Student: The target is a MarR family winged helix-turn-helix transcriptional regulator from Actinomycetota.

Target sequence: MGEPAQDIDPQRAFAGAVHGVVLRLRRLGERRLALEPIPLSEVDVLMQVHEHPGCSVTQIAQTLTLAPSNVSTTVGQLVARGLLERRPDPADGRRHLLYSTPGAELDRARIDEAWARVITEFLEGLPADQRAAALAATEPLRRLAELRLDPPPQPCDG

Starting minibinder: PSFEARMRLLNLLEEAFEAAGDGDGREAGGLTVDRIRRMSKEEFWDRIQELTAEDFKQMTRDQLEAILRSYQRFARQ

Computed backbone of the complex, before any changes:
Amino acid sequence: MGEPAQDIDPQRAFAGAVHGVVLRLRRLGERRLALEPIPLSEVDVLMQVHEHPGCSVTQIAQTLTLAPSNVSTTVGQLVARGLLERRPDPADGRRHLLYSTPGAELDRARIDEAWARVITEFLEGLPADQRAAALAATEPLRRLAELRLDPPPQPCDG
Amino acid sequence: PSFEARMRLLNLLEEAFEAAGDGDGREAGGLTVDRIRRMSKEEFWDRIQELTAEDFKQMTRDQLEAILRSYQRFARQ
Repeated sequence: MGEPAQDIDPQRAFAGAVHGVVLRLRRLGERRLALEPIPLSEVDVLMQVHEHPGCSVTQIAQTLTLAPSNVSTTVGQLVARGLLERRPDPADGRRHLLYSTPGAELDRARIDEAWARVITEFLEGLPADQRAAALAATEPLRRLAELRLDPPPQPCDG
Repeated sequence: PSFEARMRLLNLLEEAFEAAGDGDGREAGGLTVDRIRRMSKEEFWDRIQELTAEDFKQMTRDQLEAILRSYQRFARQ
């Protein structure tokens, strides 16, 4: 249990730090995106539409490695919750493109603003070299955020 | 723009979207969707600062969405 978990592995330490930040943000997002918690699979679909406005069920299914019928059902649930909406494709009126609703987008924006304020104040309190290093990680972290994640192995507690 | 100015905009947008975009857009501070999309960051915030809650309630959904998209684009700069 202890060999690869030693504190001297900087890549594992970085991964743990990123995971801790993600956990803090997830709780804020759940409260702001819905009055009640929604399933993680629905959050994944909602985030895809937020990052790629105008995407289709087929594109989401490919990106998340999910069956299109499951994605379609999930989209229907998110539409029923008022978190997603369908709009006709202007180039092909028989297709529907997916968008986050204004309410979902505004809740996301408020969370982002509050988090940005916290991060900005944190960064201003860092020594200059640490602040520069953190800011230099912006693009790698953005690319990390685009990485598709496999389902967690056995996360029944959370 | 200050944190307070940004939060004011988000609150005004929320209230306007809750009004279901009943406005016809004709008097929305002279802001067409095209104009909103072409504004520079400085022009955008100068104009937002001058708009009132009533101005936002007069906007169509498309105008409100264009403002939200511009906010999002400029917030990430």

Every structure and outcome here is a computer prediction, with nothing measured in a lab.

What does the binder mutant F3L+E14K+R69Q do?

Tutor: Computed binding stays about level, so the starting design remains the incumbent. In helix 1, E14 forms a salt bridge with target R110, while K14 pairs with target D107 and sits near R110's like charge. L3 keeps target R117 and trades E113 for A116 and T120. Position 69, in helix 5, has no steady contact either way, and binder R61 loses its salt bridge to target E85. The gains and losses may cancel.

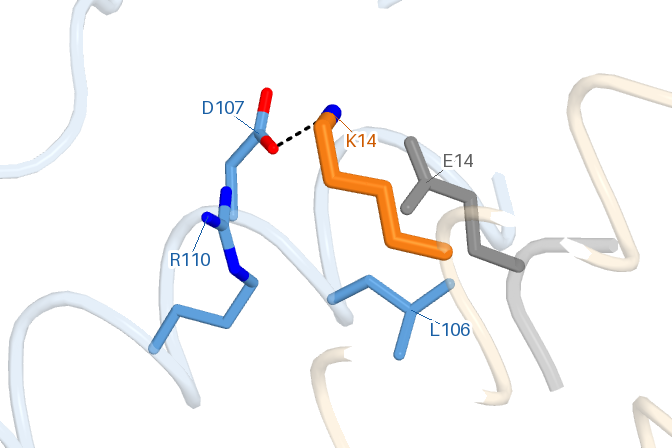
E14K beside target L106, D107 and R110, with the old side chain gray, the new one orange and target residues blue. Here and below, any dashes link polar atoms that lie close in one sampled model; the description keeps to bonds found in a majority of the models.

Student: What about Q72E, in helix 5?

Tutor: It underperforms the incumbent in silico. Q72 hydrogen-bonds to target E105, and with glutamate there the model cannot place the binder reliably. Replacing a neutral amide with a negative charge probably repels E105.

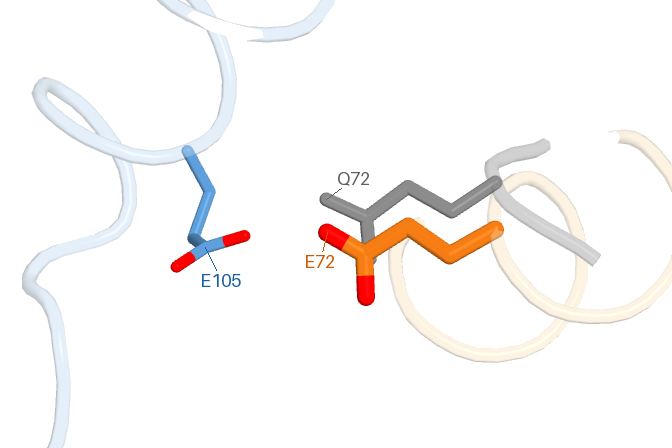
Q72E beside target E105.

Student: And L68E, on the same helix?

Tutor: Computed binding goes down sharply. L68 only grazes target E105 and L106, yet the mutant has no dependable docked structure. A likely reason is that it puts a charge between an acidic side chain and an oily one.

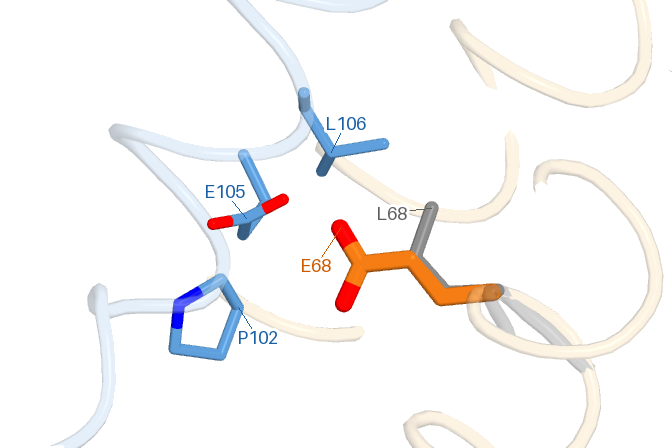
L68E laid onto the earlier design's pose, with target P102, E105 and L106.

Student: How does L10I+E65Q+L68R fare?

Tutor: It is far less likely to bind, by the model. In the incumbent, L10 in helix 1 rests against target L106, A109 and R110, while E65 in helix 5 forms a salt bridge with target R87. The mutations reshape the first, neutralize the second and again charge position 68. No clear complex emerges, and their effects cannot be separated.

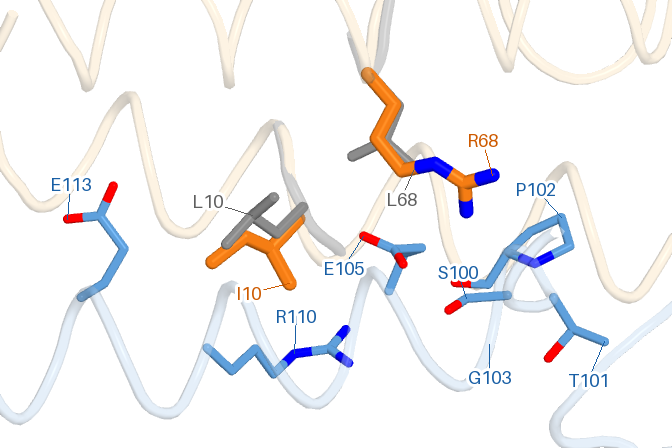
L10I and L68R laid onto the earlier design's pose, near target P102, E105, R110 and E113.

Student: What happens with F3W+F17L+L68F?

Tutor: Computed binding goes down. W3 hydrogen-bonds to the backbone of target E113, L17 in helix 1 keeps F17's contacts with target P102 and L106, and F68 lies against target E105, L106 and A109. Binder R69 gains a salt bridge to target E105, but L10 loses target L106, and R61 loses target E85 and P102. The larger rings may shift the helices out of their fit.

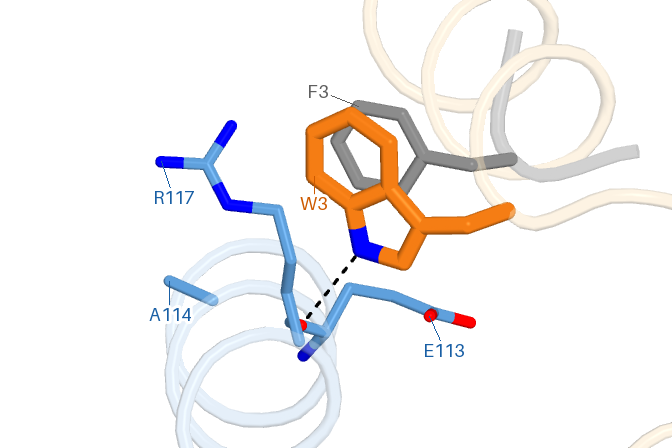
F3W beside target E113, A114 and R117.

Student: And F3M+L10M+Q72E?

Tutor: It underperforms by a wide margin in silico. The mutations alter F3, which lies against target E113 and R117, along with the closely packed L10, and no reliable arrangement is found. Q72E is already harmful alone, and the larger drop suggests that one or both flexible methionines add to the cost.

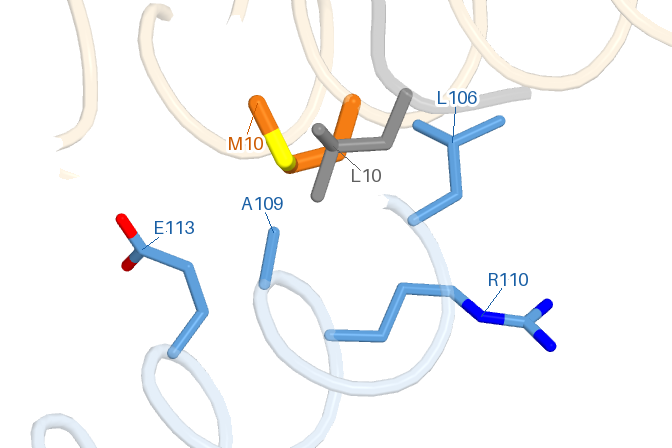
L10M among target L106, A109, R110 and E113.

Student: What does Y71F, in helix 5, do?

Tutor: It is more likely to bind, by the model, and becomes the incumbent. Y71 rests on target A109 and hydrogen-bonds to E113. Phenylalanine lacks the hydroxyl, and its ring lies against both residues. That hydrogen bond may not repay the cost of stripping water from the polar groups.

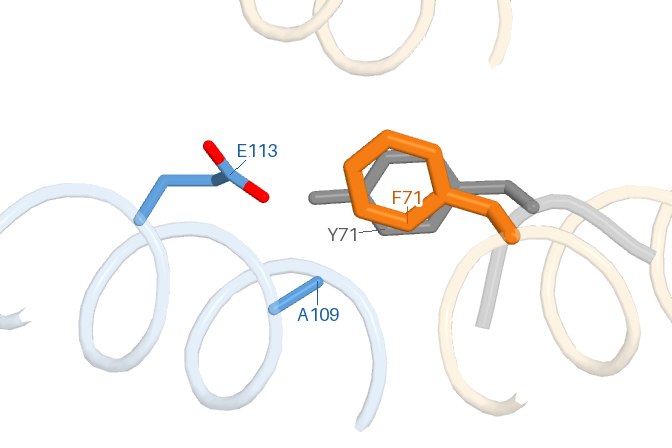
Y71F beside target A109 and E113.

Student: What about G21P+Q58A+D62N on top of that?

Tutor: Computed binding goes up, and all three are carried forward. These positions lie in a loop, helix 4 and helix 5, respectively, and none touches the target steadily before or after, so contacts do not explain the gain. Proline restricts a loop and alanine favors a helix, which might steady the fold, but no single mutation can be credited.

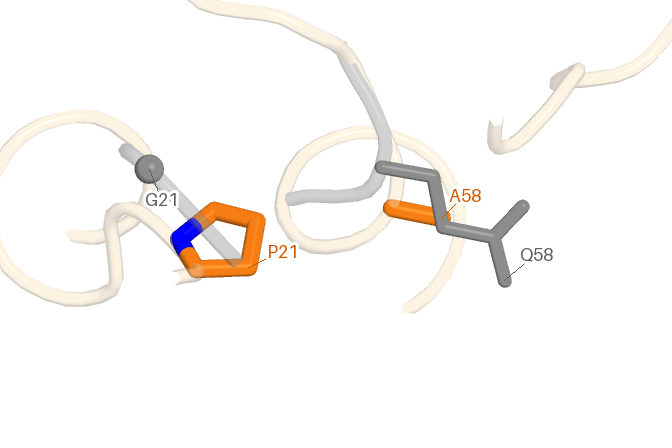
G21P and Q58A, with no target residue close enough to be drawn.

Student: How does M7D+L13Y+R76Q compare?

Tutor: It underperforms the new incumbent in silico. In helix 1, D7 exchanges methionine's packing against target R110 and E113 for a salt bridge to R117. Y13 presses on target L106, which L13 only brushes, while binder F17 and L68 lose contact with it. Q76, in helix 5, removes a positive charge near target R108. The lost nonpolar packing may outweigh the better charge pairing.

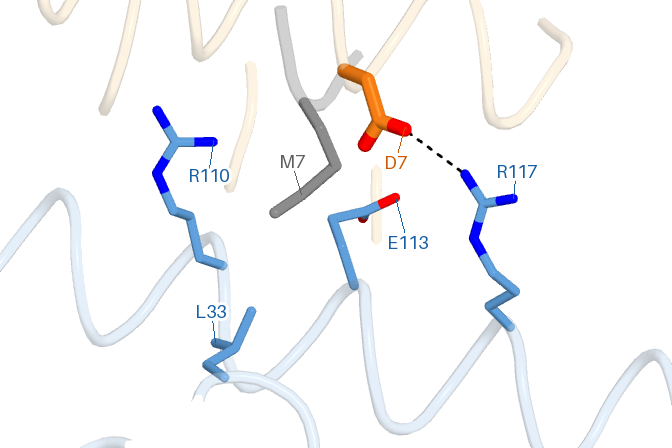
M7D with target L33, R110, E113 and R117.

Student: And F3W+L13F+A75Y?

Tutor: By the model, it is much less likely to bind. All three side chains grow, including L13 at the edge of target L106 and A75, in helix 5, at the edge of target E113. Crowding is plausible, but there is no trustworthy complex to confirm it.

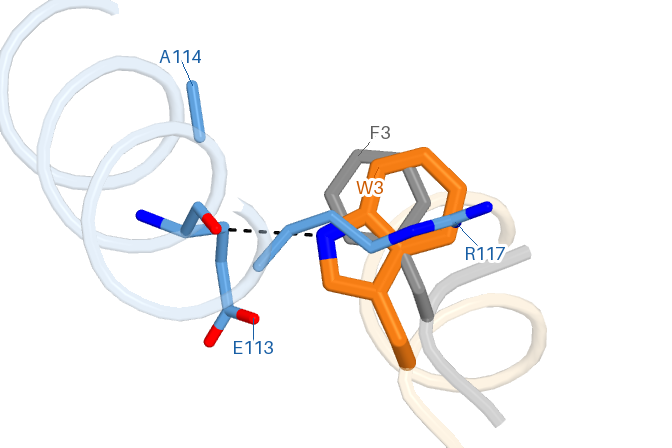
F3W near target E113, A114 and R117.

Student: What does Q72M do?

Tutor: It performs about the same in silico, so Q72 stays. Methionine gives up the hydrogen bond to target E105 and lies against H50, R108 and A109, while binder R76 gains a salt bridge to target E51. New contacts apparently make up for the lost bond, which suggests that charge is the trouble with Q72E.

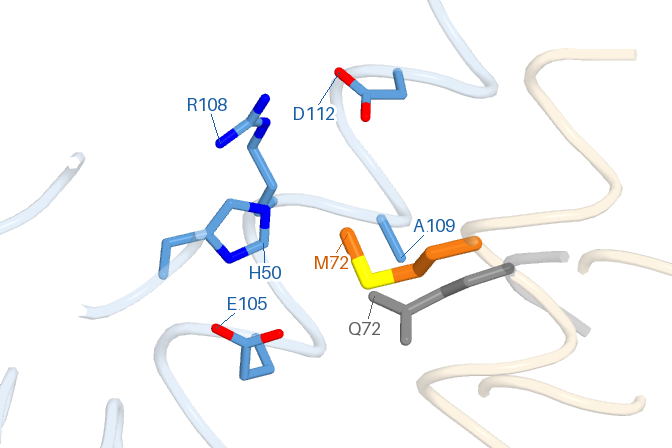
Q72M with target H50, E105, R108, A109 and D112.

Student: What about A75N?

Tutor: Computed binding goes down. Asparagine adds a hydrogen bond to target E113, which alanine hardly reaches, so the contacts alone do not explain the loss. The extra bulk, or the cost of removing water from the amide, may be responsible.

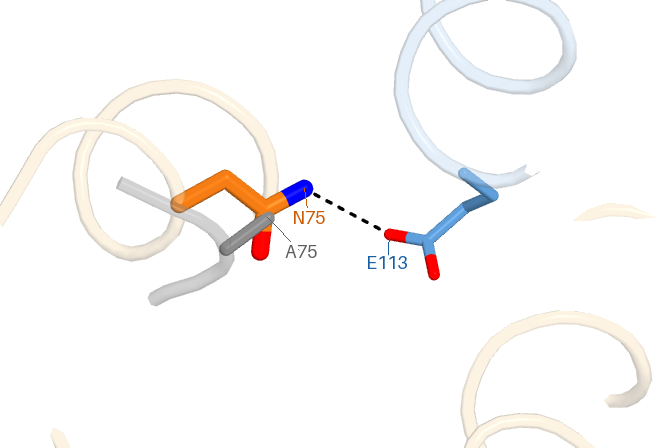
A75N beside target E113.

Student: And L10K?

Tutor: This mutant falls far below the incumbent in silico. Leucine nestles among target L106, A109 and R110, and with lysine the model finds no convincing placement. That patch offers mostly hydrocarbon beside arginine's positive charge, probably a poor home for another cation.

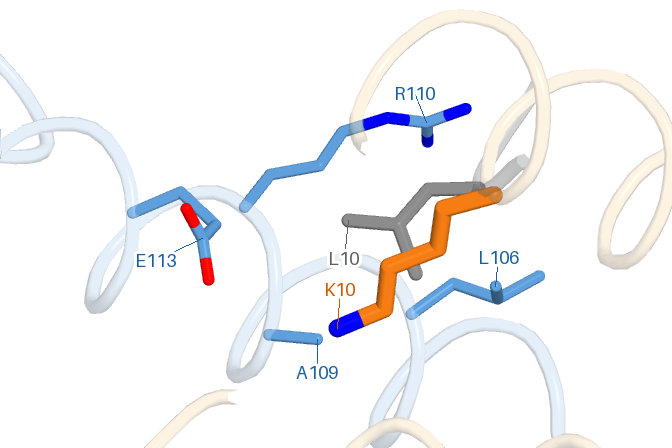
L10K laid onto the earlier design's pose, with target L106, A109, R110 and E113.

Student: How does E14Q fare?

Tutor: It is less likely to bind, by the model. Glutamine still touches target L106, but the salt bridge with R110 becomes a hydrogen bond. A charge pair seems useful here, which also fits the level result when K14, alongside other mutations, pairs with target D107.

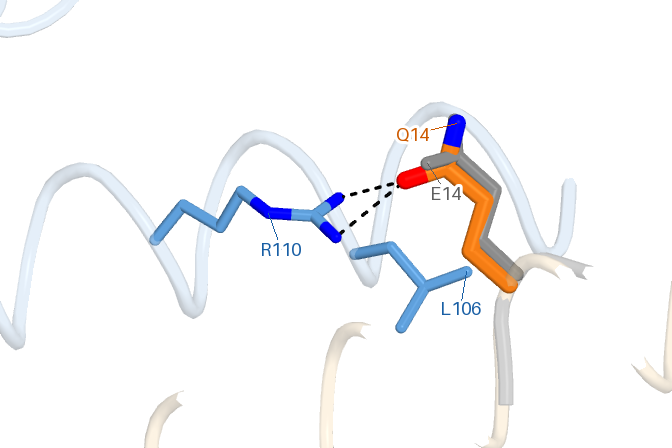
E14Q beside target L106 and R110.

Student: What happens with R6Y+L68F+F71L?

Tutor: Computed binding drops steeply. R6Y, in helix 1, removes the charge that pairs with target E113, L68F adds bulk by target E105 and L106, and F71L removes the ring lying on target A109 and E113. The resulting complex is too uncertain to interpret, and any of the three could contribute.

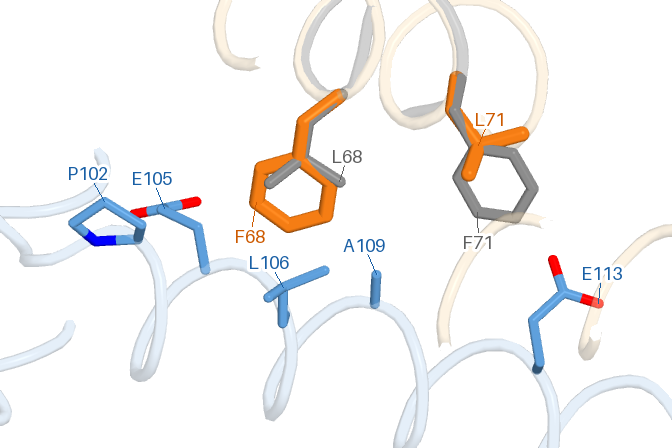
L68F and F71L laid onto the earlier design's pose, with target P102, E105, L106, A109 and E113.

Student: And F17Q?

Tutor: It is far less likely to bind, by the model. The phenyl ring covers target P102 and L106, whereas glutamine reaches only P102, and binder R61 loses its salt bridge to target E85. A polar amide is probably a poor cover for this oily patch.

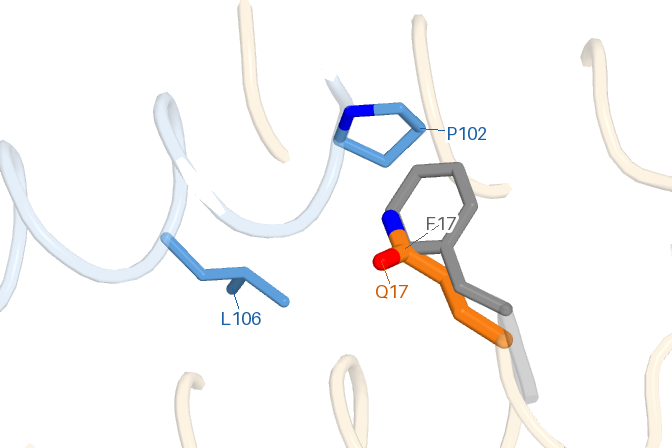
F17Q beside target P102 and L106.

Student: What does E65M do?

Tutor: It outperforms the incumbent in silico and takes its place. Although E65 pairs with target R87 in the starting design, by this stage it only skims P102. Methionine settles against target P102 and E105, and binder Q72 gains a hydrogen bond to the E105 backbone. An uncharged, nonpolar chain likely suits a spot between a proline and an acid.

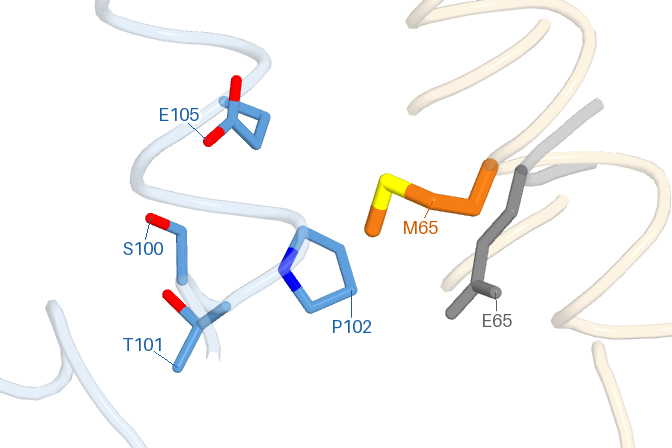
E65M with target S100, T101, P102 and E105.

Student: What about F71Y in this background?

Tutor: Computed binding goes down, so F71 stays. The restored hydroxyl again hydrogen-bonds to target E113 and the ring keeps its packing, but binder M7 loses contact with target R110. Phenylalanine is thus preferred in both backgrounds, suggesting that the hydroxyl costs more than its bond returns.

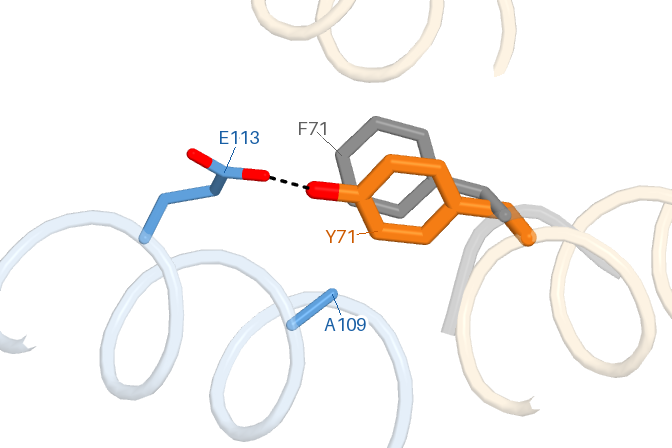
F71Y beside target A109 and E113.

Student: And A75I?

Tutor: It underperforms in silico. Where alanine just brushes target E113, isoleucine leans on target D112, and binder M7 again loses target R110. Polar and nonpolar replacements both do worse at position 75, so size is the likely problem.

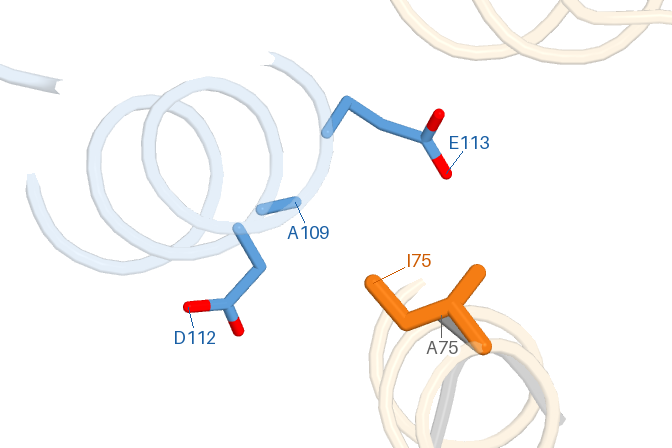
A75I with target A109, D112 and E113.

Student: Which design comes out best overall?

Tutor: The one carrying G21P+Q58A+D62N+E65M+Y71F, which the model rates far more likely to bind than the start.

Final sequence: PSFEARMRLLNLLEEAFEAAPDGDGREAGGLTVDRIRRMSKEEFWDRIQELTAEDFKAMTRNQLMAILRSFQRFARQ

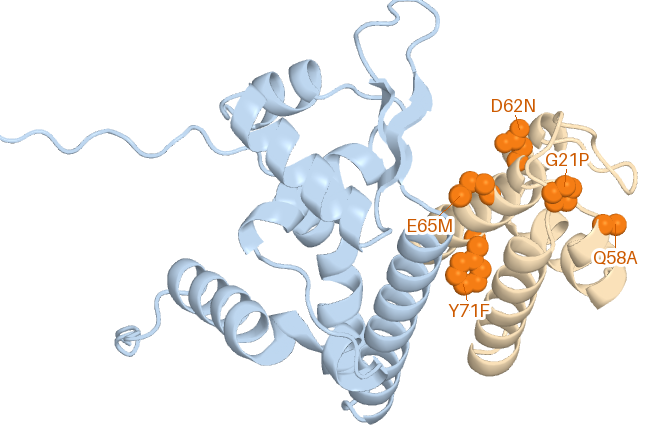
The final complex, with the target pale blue, the binder pale orange and side chains that differ from the start as orange spheres.

Student: What does this target want from a binder?

Tutor: The predictions favor binder helices 1 and 5 laid along the target helix running from P102 to T120. Nonpolar side chains carry the packing: F17 and M65 at target P102, L68 at E105 and L106, L10 and F71 around A109, M7 along R110 and E113, and F3 by A116, R117 and T120.

Around these, they favor matched polar partners: binder R6 with target E113, binder N11 and E14 with target R110, binder R61 with target E85, and binder R69 and Q72 with target E105. Methionine is also tolerated at 72. Away from the interface, P21, A58 and N62 help as a group.

They disfavor charge at binder positions 10 and 68, an amide at 14 or 17, an acid at 72, a hydroxyl on the ring at 71 and side chains larger than alanine at 75. Near target E113, an added hydrogen bond is no guarantee of better predicted binding.